The target is tetrahydromethanopterin S-methyltransferase subunit A 1. Its binding site combines a helix near the N-terminus with surrounding loops and a short lysine-bearing stretch, offering both nonpolar and charged surfaces.

Target sequence: MNKLSDTIGKICEVLLPIPEEFYVGNTNSSICICTLSSIKLLKEIKNSKIFENVAIAGRLFTENKGIDSMIKHVNENKKIKTIIVCGKEVWGHKSGHSLFELHKNGIDNDKRIINSASPEPFLTVSNSEIQYFQKEITLVNLINETNIESIIKTIEKN

The starting binder, a three-helix protein of 64 residues: SPLRRIQRRILRILRRFFGDSPDLVDILDAIEDSLDSEDFDDDEDLLNFFRDALHFFFEMARRQ

Folding the sequences together gives this model.
């Protein structure tokens, strides 16, 4: 079973690649956009004039490595103050849910995101990096919002 | 609906290979339920969902 599933998994990685792209916009902006699993919305934002007001727009795929990368990024780039989380929730991983639970509750002693329903919500970033995220970053919850006009209004309000 | 037929056939094949694991079969059932119940905007949206769901399935399969 494990050898067969490992072989099939490797074949899927080659034949079913997951897009990893993010787009850098106005590096003086304090606003980032996370579109979760929505690739079409990400491209719409990139091609909109509103992207002139956005530092980075990208996806969040996993409740572990993806969240670690986001936490590291905001700690390395202190200009970022707001992350607008939109687009369709990541099926199975529930990474949007876990990002909001991390912001609200942090991690436990086993580095597990408290109250997460995700299957593998364990982080490698430090407690101080998480505390910076909790204290300094505002998350805006637009999970499952895919209409770019709603996102434009949110950017303009912030 | 030809795309959904292909996707369901893929799920049947995966059930044959992984049918001894109740946890993995439960995941395959959940993927099929989402194909039946979710409102997808177009074929690209449906393809993106299925790719993400299969990636999740194989991540879980590797941990068994």
């Amino acid at each position: 079973m494990n050898k067969l599933s490992d072989t099939i998994g490797k074949i899927c990685e080659v034949l079913l690649p997951i897009p990893e792209e993010f787009y850098v916009g106005n590096t003086n902006s304090s606003i980032c956009i996370c579109t979760l699993s929505s690739i079409k919305l990400l491209k719409e934002i990139k091609n909109s004039k509103i992207f002139e007001n956005v530092a980075i727009a990208g996806r969040l795929f996993t409740e572990n490595k993806g969240i670690d990368s986001m936490i590291k990024h905001v700690n390395e780039n202190k200009k970022i103050k707001t992350i607008i989380v939109c687009g369709k929730e990541v099926w199975g991983h529930k990474s949007g849910h876990s990002l909001f639970e991390l912001h609200k509750n942090g991690i436990d002693n086993d580095k597990r995101i408290i109250n997460s329903a995700s299957p593998e919500p364990f982080l490698t970033v430090s407690n101080s990096e998480i505390q910076y995220f909790q204290k300094e970053i505002t998350l805006v919850n637009l999970i499952n919002e895919t209409n770019i006009e709603s996102i434009i209004k949110t950017i303009e309000k912030n | 609906s030809p795309l959904r037929r292909i996707q369901r056939r893929i799920l049947r094949i995966l059930r044959r290979f992984f049918g001894d694991s109740p946890d993995l079969v439960d995941i395959l059932d959940a993927i099929e339920d989402s194909l039946d119940s979710e409102d997808f905007d177009d074929d690209e949206d449906l393809l993106n969902f299925f790719r993400d769901a299969l990636h999740f399935f194989f991540e879980m399969a590797r941990r068994q």

Binder helix 1 meets target L4 and I8, helix 2 lies against target W91, and helix 3 runs across the site. All structures and binding outcomes here are calculated and would have to be checked by experiment. Each mutant is made from the parent, the best design so far, and compared with it. Residues belong to the binder unless labelled as the target's.

## Mutant 1

Problem: Summarise the binding consequence of D45E/F58A.

Solution: Enhanced binding is predicted. In helix 3, F58 presses against target I8, G9 and C12, whereas A58 only grazes target G9. L14 and H55 gain contacts with that same target helix, suggesting that removing the ring lets the binder settle closer. The salt bridges from D45 to target K88 and from D42 to target K40 are lost. Neither mutation is tested alone, and both are carried forward.

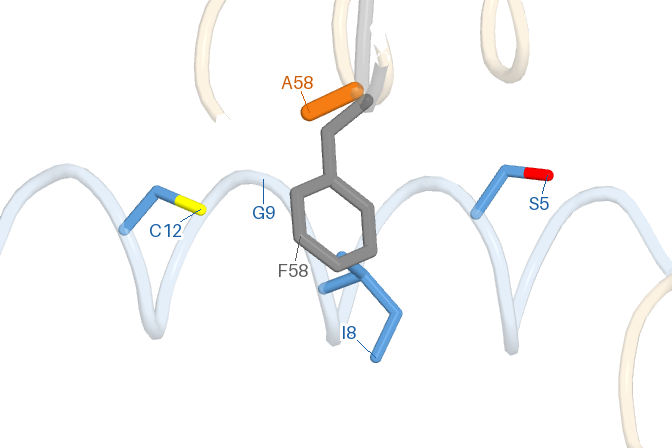
F58A beside target S5, I8, G9 and C12, with the old side chain gray, the new one orange and target residues blue. In every panel, a dashed line is a polar contact in that particular model; the description keeps to bonds found in a majority of the models.

## Mutant 2

Problem: In what direction, if any, would L47F/M60R move binding?

Solution: Upward, by prediction. L47 has no lasting target contact, but F47 reaches target L16. Farther along helix 3, R60 replaces methionine's contact on target P119 with a salt bridge to target E120. The added nonpolar contact, the charge pair or both may outweigh the loss of D52's bridge to target R59. This becomes the parent.

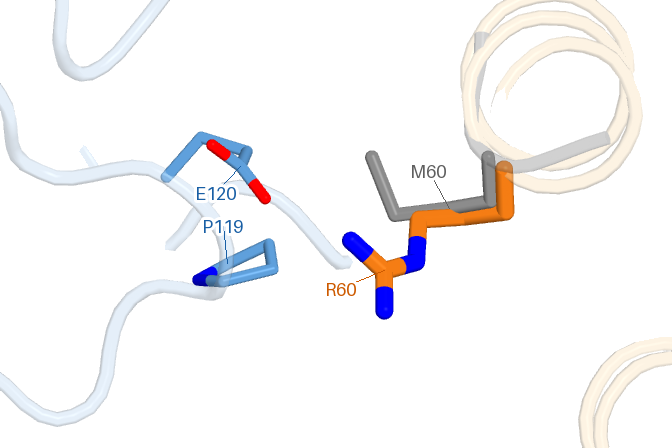
M60R with target P119 and E120.

## Mutant 3

Problem: True or false: relative to the parent, L14I/D41E would favor binding.

Solution: False; predicted binding is about the same. Glancing contacts become fuller ones: I14 in helix 1 rests on target I8, and the longer loop residue E41 pairs with target K40. These bring no evident net gain, and the parent stays.

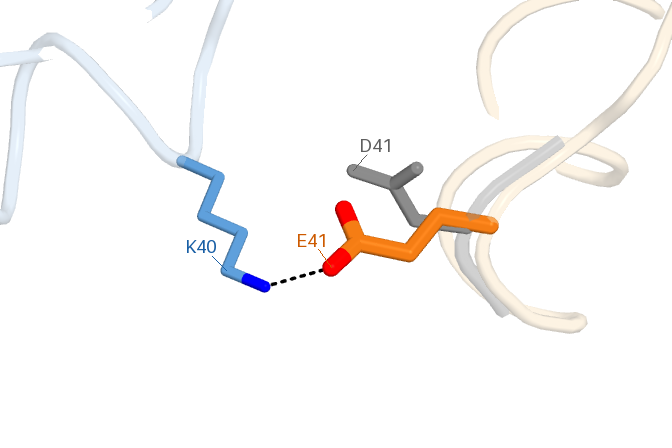
D41E with target K40.

## Mutant 4

Problem: Rate A30G/A58F as a change to the binder.

Solution: Harmful, the prediction suggests. G30 gives up most of alanine's contact with target W91. The restored F58 covers target S5, I8 and G9, but hydrogen bonds from H55 to target C12 and from A61 to target S5 disappear. As in mutant 1, the ring may hold its neighbors away from the target helix. The parent is kept.

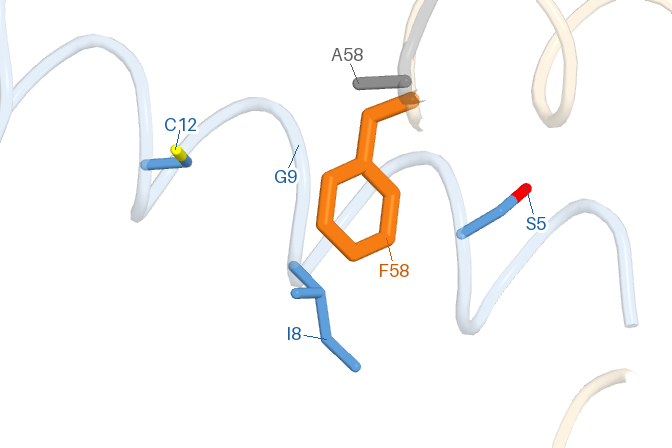
A58F with target S5, I8, G9 and C12.

## Mutant 5

Problem: Summarise what F18D/E44K does to binding.

Solution: Greatly reduced binding is predicted. F18 in helix 1 nestles among target M1, L4, S5 and I8, a largely nonpolar patch that the short, charged aspartate hardly reaches. K44 loses glutamate's faint contact with target K43, whose charge it now shares. Lost hydrophobic burial is a plausible cause, though the charge reversal may contribute. Neither is kept.

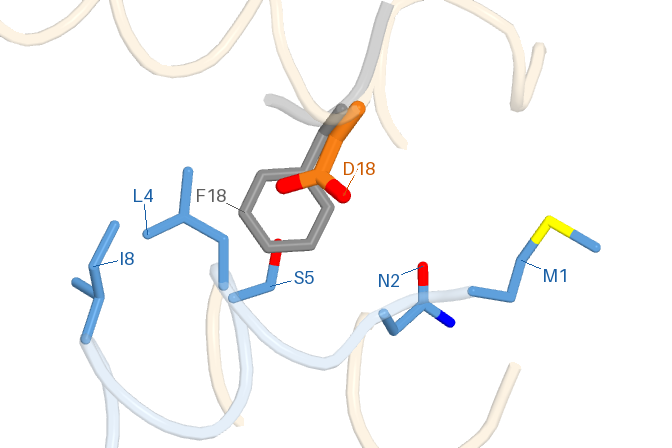
F18D with target M1, L4, S5 and I8.

## Mutant 6

Problem: Which way, if any, would H55F/R63K move binding?

Solution: Sharply downward, as modelled. H55, midway along helix 3, hydrogen-bonds to the backbone of target C12 and L16. Phenylalanine touches target E13, I18 and F61 but cannot form those bonds. Since K63 preserves the salt bridge to target E120, the histidine seems the more important loss. The parent stands.

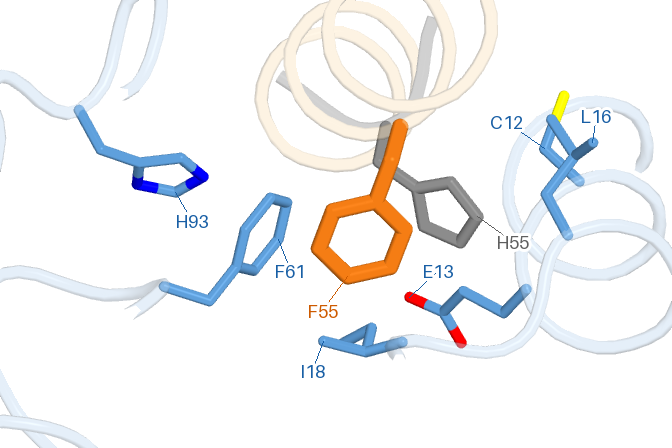
H55F with target C12, E13, L16, I18 and F61.

## Mutant 7

Problem: True or false: N48H/F56R would favor binding over the parent.

Solution: False; it is predicted to disfavor binding strongly. In the parent, N48 only brushes target I39, while F56 sits among target W91, G92, H93 and P119. That pocket probably suits an aromatic ring better than a charged arginine, but the mutant has no reliable bound structure to confirm this. It is dropped.

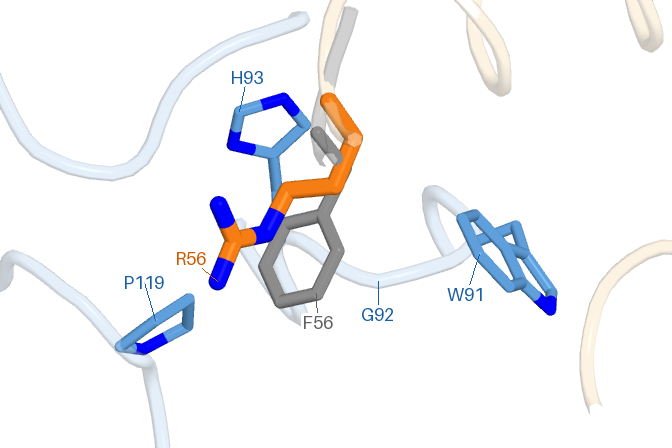
F56R with target W91, G92, H93 and P119.

## Mutant 8

Problem: Rate the effect of E45D/R63A on binding.

Solution: Neutral, by prediction. A63 gives up arginine's salt bridge to target E120, while D45 turns a slight contact with target K40 into a salt bridge, joined by D42. Gains and losses may cancel, or R63 may be dispensable with R60 present. The parent is unchanged.

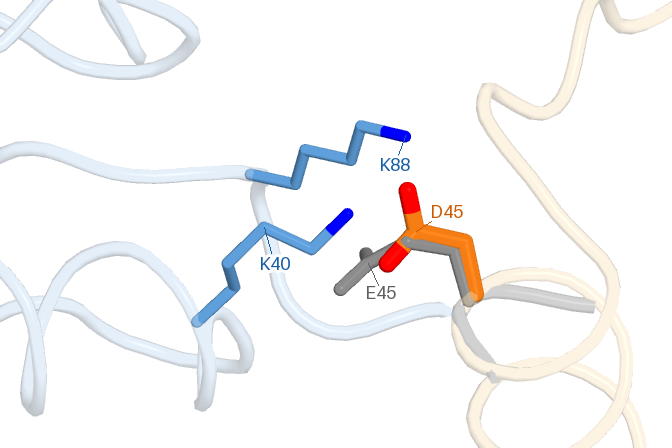
E45D with target K40 and K88.

## Mutant 9

Problem: Summarise the binding consequence of L14Y/A58G/R60Q.

Solution: Much weaker binding is expected. Y14 reaches target C12, where leucine only skimmed target I8. However, G58 loses alanine's contact with target I8, and neutral Q60 cannot keep the salt bridge to target E120. Glycine may also loosen helix 3. These effects cannot be separated, and all three mutations are discarded.

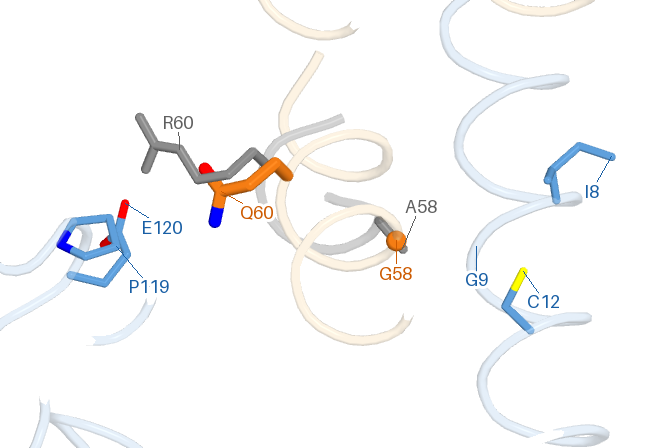
A58G and R60Q with target I8, G9, C12, P119 and E120.

## Mutant 10

Problem: In what direction, if any, would D52M/H55L move binding?

Solution: Far downward, as computed. M52 keeps aspartate's contact with target F61 and adds target V90 and H93. L55 lies against target G9, C12 and E13, without histidine's hydrogen bonds to the target backbone. Added nonpolar contact appears a poor substitute for polar groups in this part of helix 3. The parent remains.

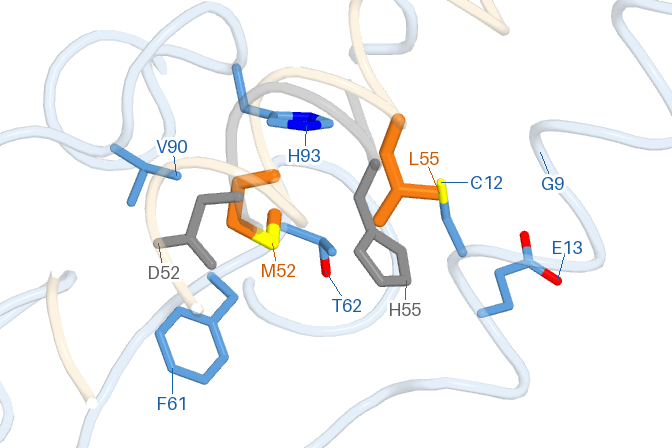
H55L and D52M with target G9, C12, E13, F61, V90 and H93.

## Mutant 11

Problem: True or false: relative to the parent, I31T/F56S would favor binding.

Solution: False; predicted binding is far poorer. I31 in helix 2 and F56 in helix 3 both lean on target W91. Smaller, polar replacements presumably strip away its hydrophobic cover, although the mutant cannot be placed well enough to read new contacts. Neither is retained.

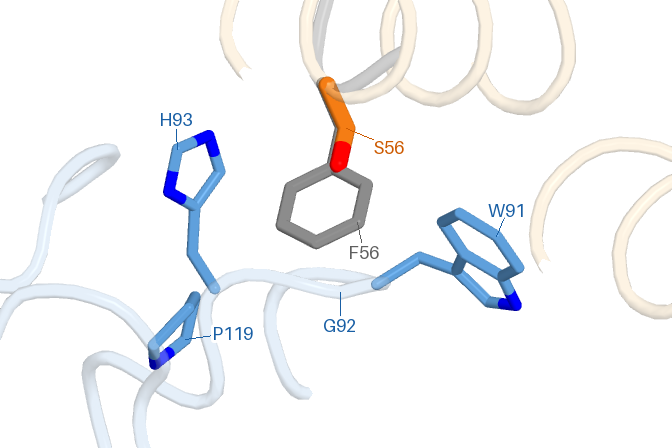
F56S laid onto the parent's pose, with target W91, G92, H93 and P119.

## Mutant 12

Problem: Rate A30I/E59T as a change to the binder.

Solution: Very harmful, by prediction. A30 fits against target W91, and E59 lightly touches target H93. No dependable binding arrangement emerges for the mutant. Isoleucine might crowd the tryptophan, and both new side chains are beta-branched, which can strain helices. The parent is kept.

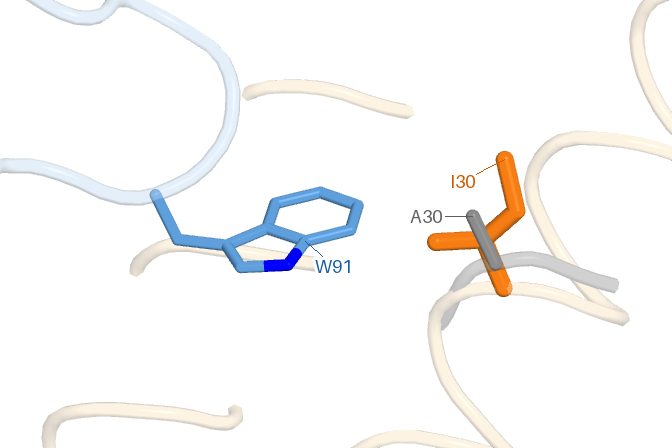
A30I with target W91.

## Mutant 13

Problem: Summarise what E45Y/R63Y does to binding.

Solution: Binding is predicted to fall steeply. Tyrosines replace a glutamate near target K40 and an arginine paired with target E120, and the mutant's position on the target becomes uncertain. Mutant 8 tolerates losing that arginine, so aromatic bulk or the missing acid at position 45 is the likelier cause. Both mutations are dropped.

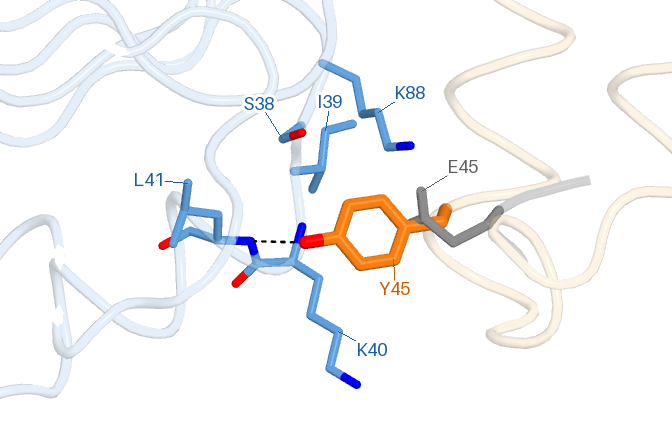
E45Y with target I39, K40 and K88.

## Mutant 14

Problem: Which way, if any, would L14F/H55V move binding?

Solution: Steeply downward, as modelled. F14 makes fuller contact with target I8 than leucine does. V55 touches target I18 and F61 but forfeits the backbone hydrogen bonds to target C12 and L16. This echoes the other H55 replacements, although bulk at position 14 could also hurt. The parent stays.

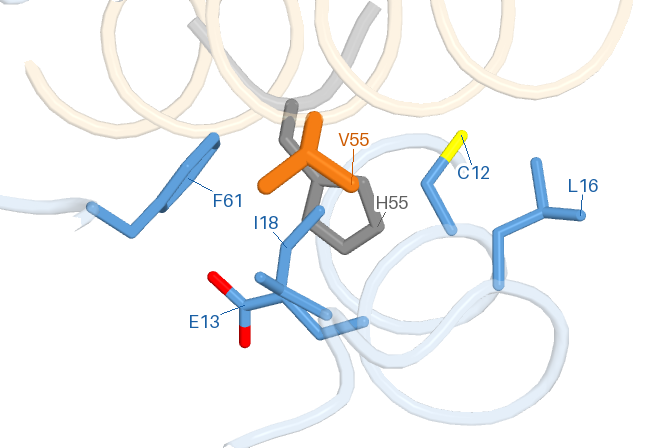
H55V with target C12, L16, I18 and F61.

## Mutant 15

Problem: True or false: A30G/S34A/E38Q would favor binding over the parent.

Solution: True, by prediction. Helix 2 loses A30's close contact and S34's hydrogen bond with target W91, which G30 and A34 merely graze. In the following loop, Q38 now brushes that tryptophan, and the backbone of D39 gains a hydrogen bond to target K88. Smaller side chains may let the loop settle, but the contacts explain the gain only partly. A30G also appears in mutant 4, with the opposite outcome, so it earns no credit alone. All three mutations enter the parent.

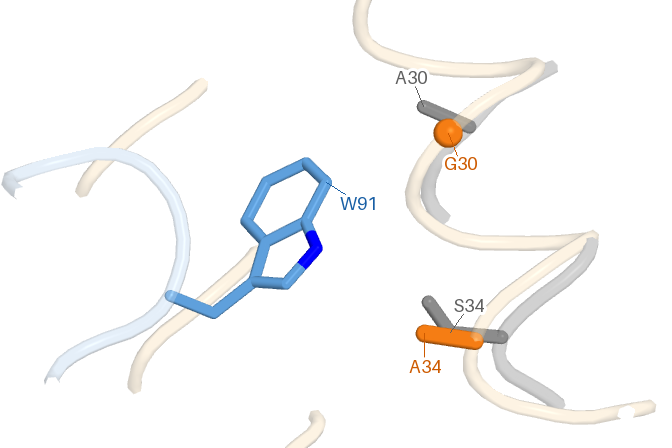
A30G and S34A with target W91.

## Mutant 16

Problem: Rate the effect of D52I/R62H on binding.

Solution: Severely harmful, as computed. Near the end of helix 3, R62 stretches along the target helix and forms salt bridges with target D6 and E13. The shorter, mostly neutral histidine holds no lasting contact. I52 still meets target F61, making the arginine the more visible loss, though both may matter. The parent stands.

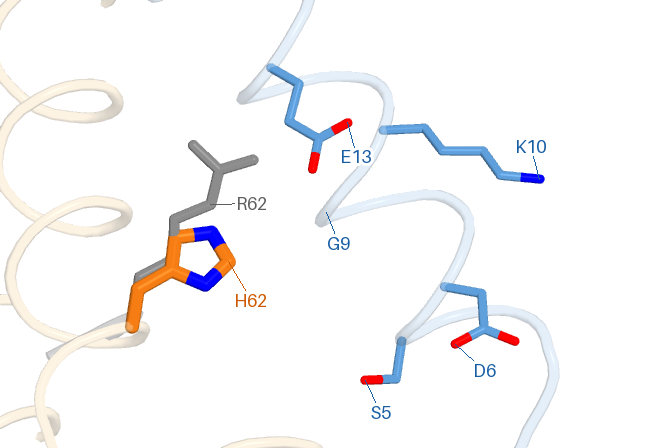
R62H with target S5, D6, G9 and E13.

## Mutant 17

Problem: Summarise the binding consequence of L14F/G30R/D41F.

Solution: Greatly reduced binding is expected. F14 and R30 make fuller contact with target I8 and W91, respectively, yet A58 and I27 lose their contacts with those same residues, suggesting that the larger side chains displace them. F41 also removes the loop aspartate's salt bridge to target K40. None is carried forward.

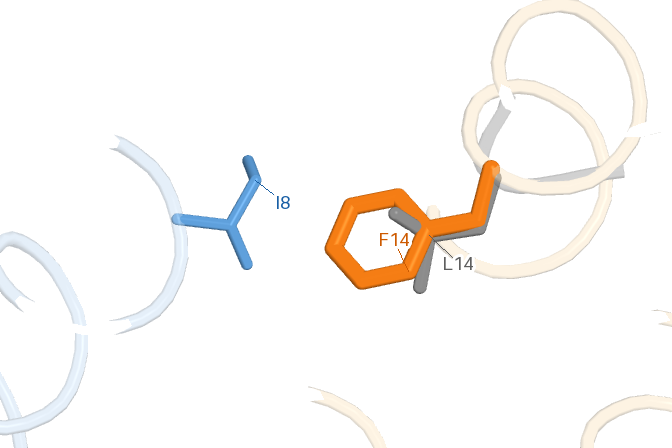
L14F with target I8.

## Mutant 18

Problem: In what direction, if any, would D52N/L54I move binding?

Solution: Far downward, by prediction. N52 stays against target F61, and I54 keeps leucine's faint contact with target C12 while losing that with target L16. Such small contact changes do not explain so large a drop. The missing negative charge or beta-branching within helix 3 might be responsible. The parent remains.

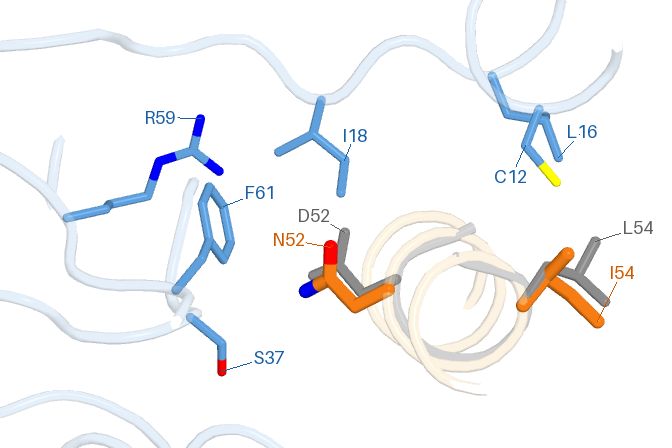
D52N and L54I with target C12, L16, R59 and F61.

## Mutant 19

Problem: True or false: relative to the parent, F49L/H55L/R62M would favor binding.

Solution: False; it is predicted to disfavor binding heavily. The mutations remove an aromatic ring from target W91, the histidine bonded to the backbone of target C12 and L16, and the charge paired with target D6 and E13. No trustworthy complex results, plausibly because helix 3 loses several anchors at once. The mutant is set aside.

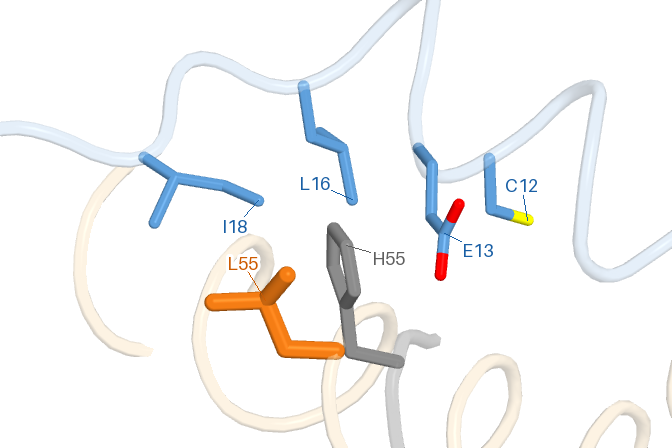
H55L with target C12, E13, L16 and I18.

## The resulting design

The best design is mutant 15, which carries A30G/S34A/E38Q/D45E/L47F/F58A/M60R relative to the start. It is predicted to bind far better than the starting binder, and its interface is modelled with confidence.

Final sequence: SPLRRIQRRILRILRRFFGDSPDLVDILDGIEDALDSQDFDDDEELFNFFRDALHFFAERARRQ

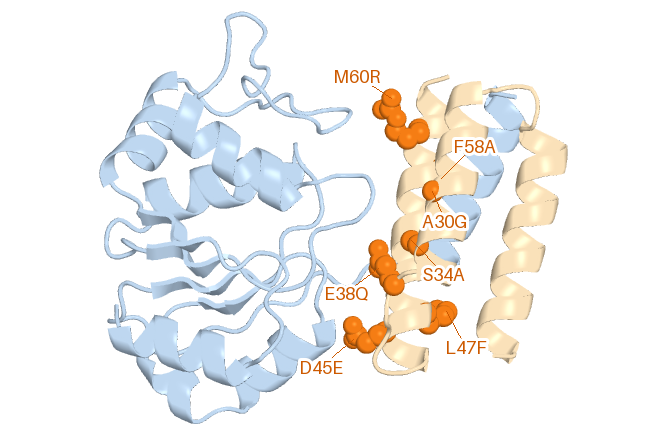
The final complex, with the target pale blue, the binder pale orange and side chains that differ from the start as orange spheres.

Because mutations come in groups, the preferences of single positions are inferences. Along the target's N-terminal helix and the loop after it, the predictions favor a large hydrophobic residue at binder position 18, alanine at 58, histidine at 55 to bond with the target backbone, and arginine at 62 to pair with target D6 and E13. F47 adds nonpolar contact with target L16.

Around target W91, they favor a hydrophobic shell of binder I27, I31, F49 and F56, with small residues at 30 and 34. They also favor binder R60 facing target E120, acids at binder positions 41 and 45 near target K40, and aspartate at 52.

The predictions argue against nonpolar replacements for H55, polar or charged replacements for F18 and F56, aromatic residues at 14, and bulk at 30 or 58. On this target, they favor a close fit with matched polar partners over simply adding contact.